A methionine on a helix of HPr, the phosphocarrier protein of the phosphotransferase system in Bacillota, lies at the center of a largely hydrophobic site. Our binder for this site is a 67-residue miniprotein. All structures and binding effects described here are inferred by computation, not observed in experiments.

Target sequence: MVAKKVMLNNREGLHVRPAGLFSNEMQKFLSDVWVCHKEAAVSGKSIMNLIAAGIQCGDEVEIRCSGPDEEEALSRAVELIESGLGEAGGGRV

Starting binder: SSLFDQAIRATRRGEFERAADLFIEFLKYDQSPRYIARFLKLFVERASDDGADVARRVDRAVFAAAQ

Modelled complex:
């Protein structure tokens, strides 16, 4: 298992569009992908659970990946979040 | 709106199939991220163990709305 903390910088949080992009990309990996926020861990492959987690702009999350491609999955997950999940302005701080 | 309020009420009552039907109908009119998040937060909390098929229907509908 590998893990890394990353900050979400999307102005409207992990809403429908960025959650859809994230979950679709994570489904391409064999590894389990968990998004940990506060006391909850949700599957990074489920758009419904990602939205329900209530992750807002400025929130720090921990991404945990476990499986045969865990390092690649983690790297991609962090890259997606830091780049802004397809939204203009990206994840620049 | 009335559909959204009915979906929330159905979720509170544990009527998860009805809640899903109402919410999926609501999505035809309004795909506001705030309303989607409000419903899903409650639905996931209440239906955690009981509605695997219903949860998949809702997940697919939200994914389609995200396209």
């Amino acid at each position: 298992m590998v893990a890394k903390k990353v900050m979400l910088n999307n102005r409207e949080g992990l809403h429908v569009r960025p959650a859809g992009l994230f979950s679709n990309e994570m489904q391409k990996f064999l590894s389990d992908v968990w998004v940990c926020h506060k006391e909850a861990a949700v599957s990074g492959k489920s758009i419904m659970n990602l939205i329900a987690a209530g992750i807002q702009c400025g929130d720090e999350v921990e991404i945990r990946c476990s499986g045969p491609d865990e390092e690649e999955a983690l790297s991609r997950a962090v890259e997606l979040i830091e780049s802004g999940l397809g939204e203009a302005g990206g994840g620049r701080v | 709106s009335s559909l959204f309020d009915q979906a929330i009420r159905a979720t509170r009552r544990g009527e998860f199939e009805r809640a899903a039907d109402l919410f999926i109908e609501f999505l035809k009119y309004d795909q506001s991220p705030r309303y989607i998040a409000r419903f899903l937060k409650l639905f996931v909390e209440r239906a955690s163990d009981d509605g695997a098929d219903v949860a998949r229907r809702v997940d697919r509908a939200v994914f389609a709305a995200a396209q």

That methionine is target M48. From binder helix 3, L40, F43 and V44 gather around it, with L40 also reaching target I51 and V44 target A52, while I36 rests on target V16. From helix 4, V58 meets M48, V62 meets target I47, F63 lies against target N24 and I47, and A66 against V16. Binder D59 touches M48 and hydrogen-bonds to its backbone and to target S46.

Each variant is built on and compared with the baseline, the best design so far.

The first variant, L40→K/F63→Y, underperforms the starting design by a wide margin in silico. No reliable binding arrangement emerges. Lysine would bring a charge against nonpolar target M48 and I51, and tyrosine would add a hydroxyl near target N24 and I47. Burying a charge is generally costly, but either mutation could be responsible.

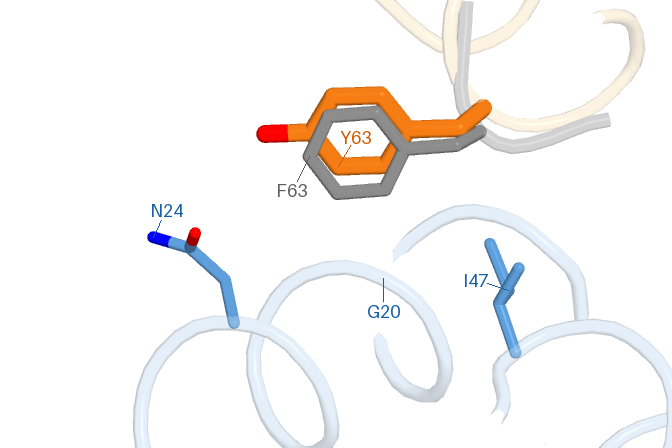
F63→Y overlaid on the earlier pose, with the old side chain gray, the new one orange, and target G20, N24 and I47 blue. Each close-up shows one of several predicted models, with close polar atoms joined by dashes; only those that persist from model to model count as bonds in the text.

With V62→Y/A66→Y, the modelled interface deteriorates sharply. Small helix 4 side chains facing target I47 and V16 become large rings, and the binder can no longer be placed with confidence. Crowding at one or both positions is plausible.

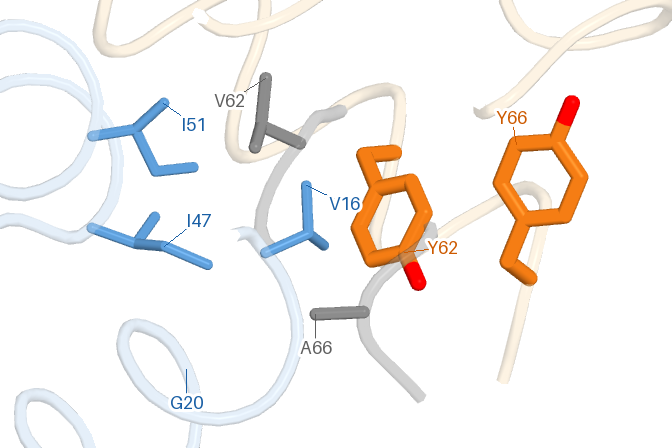
V62→Y/A66→Y overlaid on the earlier pose, near target V16, G20, I47 and I51.

F43→P/A66→S also falls far below the baseline in silico, leaving the complex uncertain. Proline removes a ring from target M48 and may distort helix 3, while serine adds polarity beside target V16. Their effects cannot be separated.

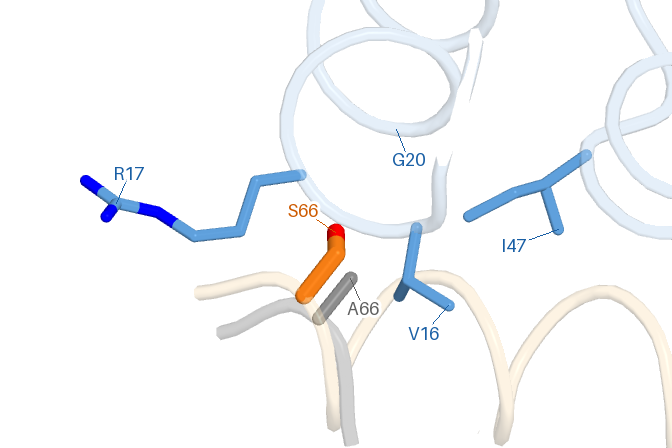
A66→S beside target V16, R17, G20 and I47.

P33→Q leaves the modelled interface essentially unchanged in quality. This helix 3 proline only grazes target H15 and V16, whereas glutamine lies against both and hydrogen-bonds to H15. A peripheral hydrogen bond may gain little over one to water. The baseline keeps proline.

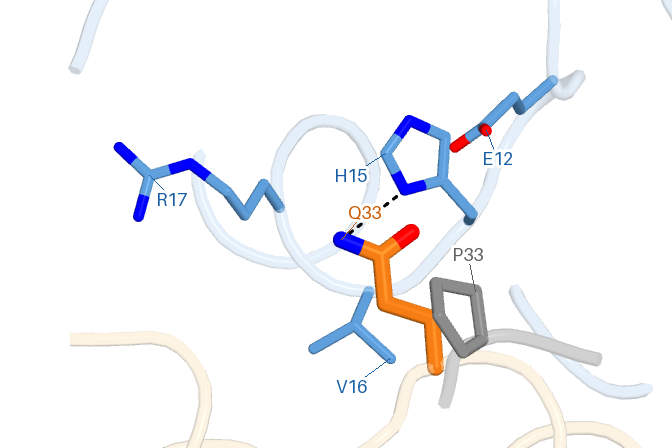
P33→Q with target E12, H15, V16 and R17.

Under L40→M, the modelled interface deteriorates severely. Leucine's fit against target M48 and I51 gives way to no dependable pose. Both side chains are hydrophobic, so the trouble may be methionine's greater length and flexibility.

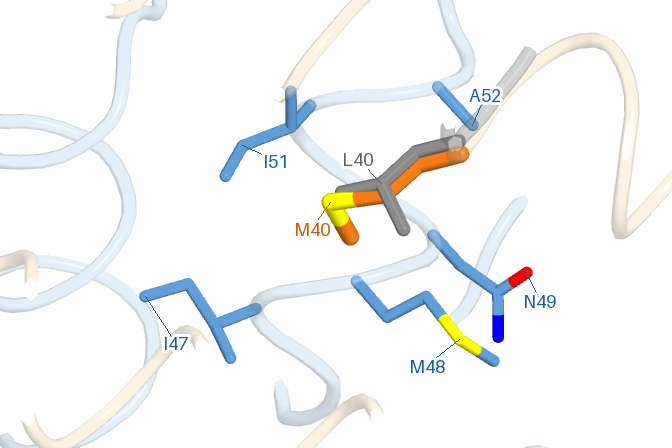
L40→M overlaid on the earlier pose, among target I47, M48, N49, I51 and A52.

The pair K41→W/A55→L greatly underperforms in silico. Binder K41, on helix 3, only brushes target A52, as A55, on helix 4, does target M48. With both enlarged, no convincing complex forms, so light contact need not mean spare room.

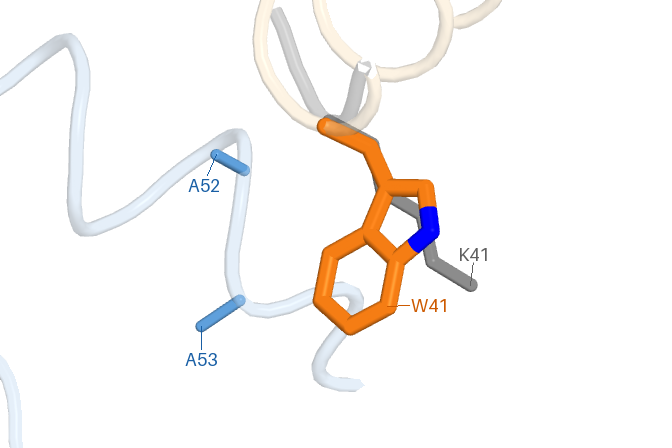
K41→W overlaid on the earlier pose, near target A52 and A53.

A66→T underperforms in silico. Threonine keeps alanine's contact with target V16 and adds target I47, so the contacts alone do not explain the loss. Its branch or hydroxyl may suit these nonpolar neighbors poorly.

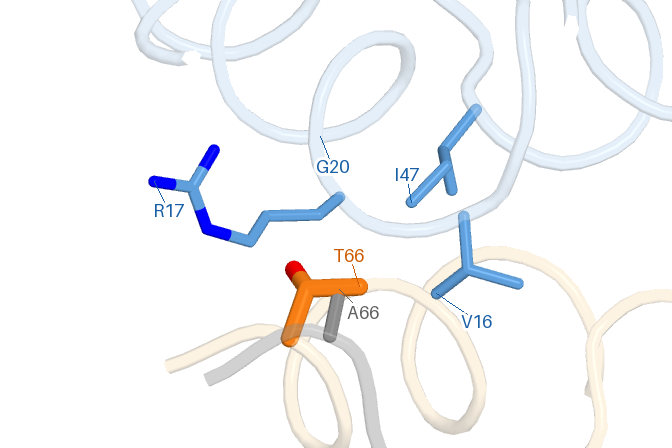
A66→T with target V16, R17, G20 and I47.

After D59→W, the modelled interface deteriorates drastically, and the binder's placement is unresolved. Aspartate's carboxylate is well suited to accepting hydrogen bonds from target S46 and the M48 backbone. Tryptophan cannot do this and is much bulkier, and both differences probably matter.

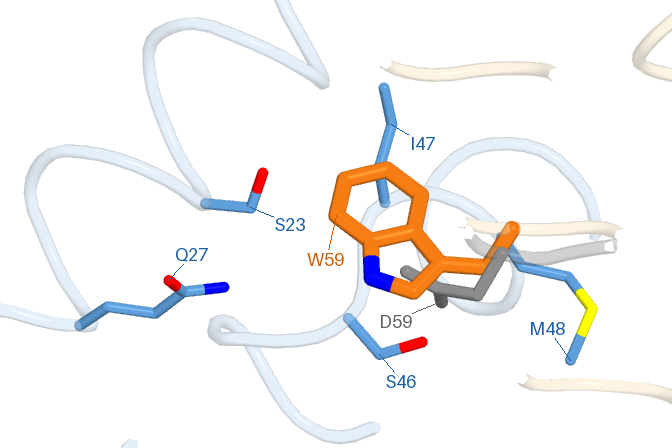
D59→W overlaid on the earlier pose, near target S23, Q27, S46, I47 and M48.

A37→F comes out about level with the baseline in silico. Alanine, on helix 3, scarcely reaches target I51, while the ring spreads over target I51, A52 and G54. The extra coverage brings no clear benefit, and the starting design remains the baseline.

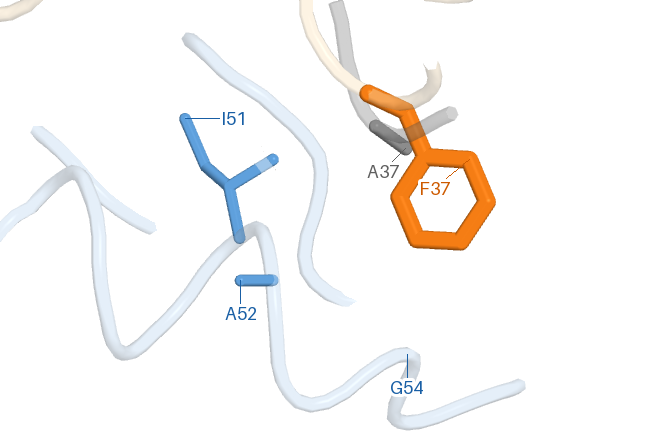
A37→F with target I51, A52 and G54.

With V62→L, the modelled interface improves. Valine meets only target I47, but leucine extends to target M48 and I51 as well. Elsewhere, binder F63 gains target S23, and binder D59 stops packing against M48. A slightly larger aliphatic group seems to fill this hydrophobic space better. The mutation joins the baseline.

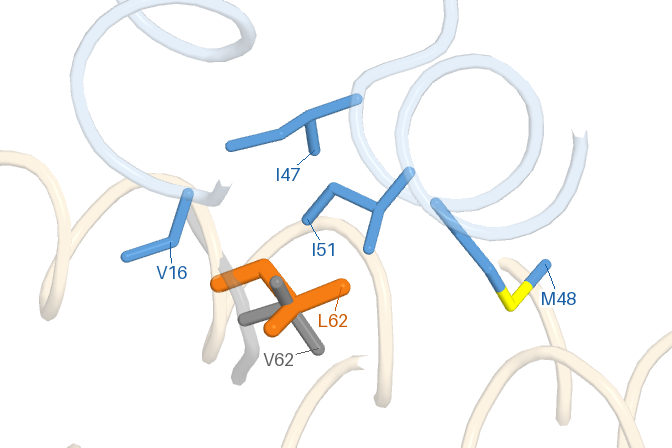
V62→L among target V16, I47, M48 and I51.

L40→A outperforms that new baseline in silico and is also kept. Though smaller, alanine retains target M48 and I51 and adds target A52. Binder F39 now meets M48, binder D59 sits against target S46, and binder A66 reaches target R17. Meanwhile, binder L62 loses M48 and I51, and binder F63 loses target S23. These scattered shifts suggest that a small residue lets the helices settle differently on the target.

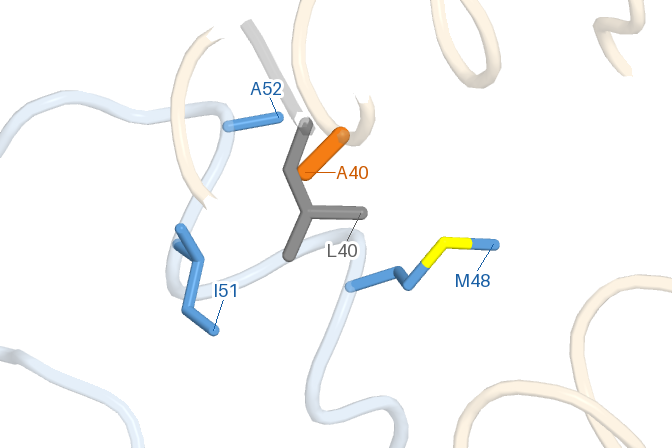
L40→A facing target M48, I51 and A52.

On making A55→S/L62→I, the modelled interface improves again, and both mutations are carried forward. Serine, like alanine, only skims target M48. Binder position 62 keeps target I47 and trades target V16 for M48. Binder F39 leaves M48, binder F63 leaves I47, and binder D59 loses a hydrogen bond to the I47 backbone. A design can therefore advance while shedding contacts, although this variant alone cannot say which mutation helps.

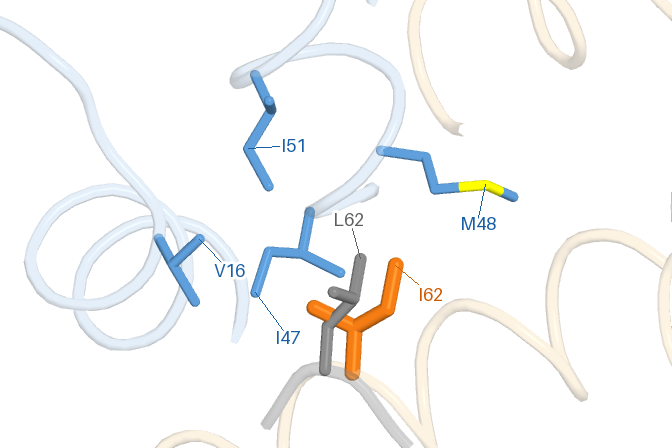
L62→I among target V16, I47, M48 and I51.

A40→L/D59→N underperforms heavily in silico, with no trustworthy pose. Leucine restores bulk against target M48 and I51, while asparagine removes the charge and replaces an acceptor oxygen near target S46. Earlier designs accommodate leucine, which casts suspicion on asparagine without isolating it.

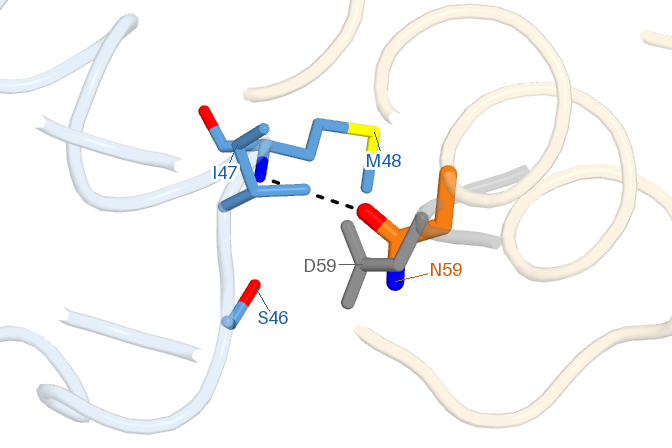
D59→N beside target S46, I47 and M48.

When I62→L is made alone, the modelled interface deteriorates. Leucine keeps target I47 but exchanges target M48 for V16, and the contacts recently lost by binder F39, D59 and F63 return. Because binder S55 stays, this comparison isolates an advantage for isoleucine, perhaps because its branching fits better against I47 and M48.

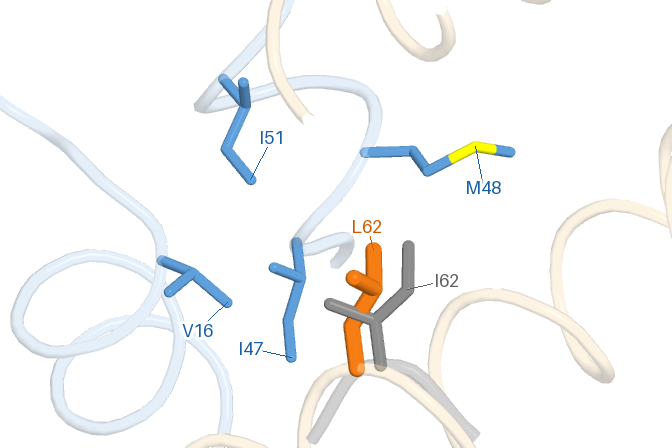
I62→L with target V16, I47, M48 and I51.

A66→W underperforms by a large margin in silico. In the baseline, alanine makes only glancing contact with target V16 and R17, whereas tryptophan presses on both. The same contacts of binder F39, D59 and F63 reappear, suggesting that the ring pushes the binder out of its preferred seating.

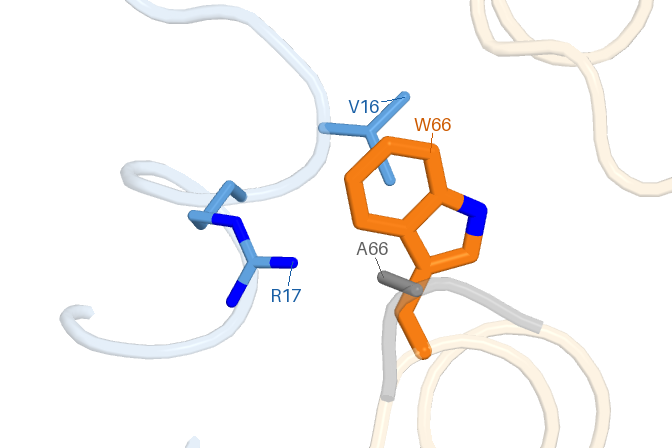
A66→W beside target V16 and R17.

With A40→K/I62→F, the modelled interface deteriorates steeply, and no well-defined complex remains. A charge replaces the methyl facing target M48 and I51, and a rigid ring replaces the isoleucine against target I47 and M48. Either could disrupt this closely fitted region.

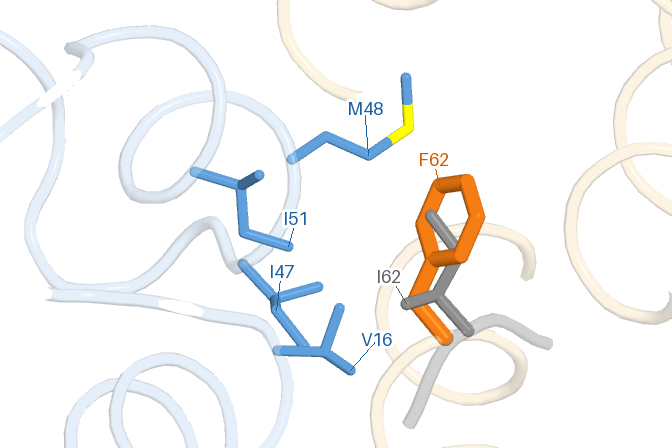
I62→F among target V16, I47, M48 and I51.

The best design overall carries L40→A/A55→S/V62→I. It far outperforms the start in silico, and its interface is predicted with confidence.

Final binder: SSLFDQAIRATRRGEFERAADLFIEFLKYDQSPRYIARFAKLFVERASDDGADVSRRVDRAIFAAAQ

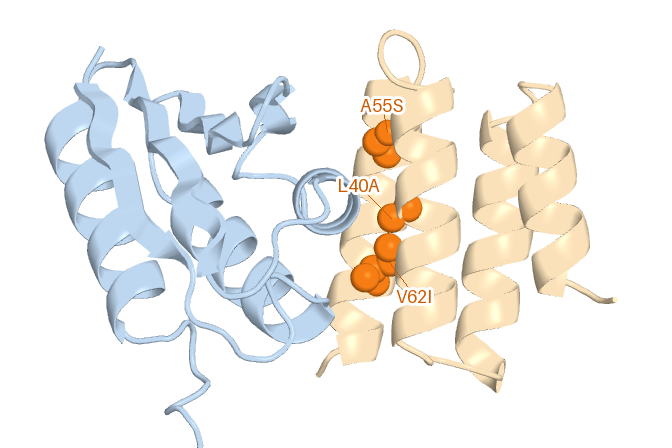
The final complex, with the target pale blue, the binder pale orange, and side chains that differ from the start as orange spheres.

The predictions favor a binder that surrounds target M48 with nonpolar side chains, here A40, F43, V44, V58 and I62. Of the residues tried, small alanine does best at binder position 40, and isoleucine at 62, where it also meets target I47. Aspartate at 59 supplies the hydrogen bonds to target S46 and the M48 backbone. Around this core, binder I36 covers target V16, binder K41 meets target A52, and binder F63 lies over target G20 and N24. Position 66 is best left as alanine.

The predictions disfavor methionine at binder position 40, tryptophan at 59, and threonine or tryptophan at 66. Lysine at 40, proline at 43, asparagine at 59, aromatic rings at 62 and added bulk at 41 or 55 are also suspect, though they appear only in paired mutations. Extra contacts from 33 and 37 bring no clear gain, so predicted binding seems to depend more on the fit around target I47 and M48 than on covering more surface.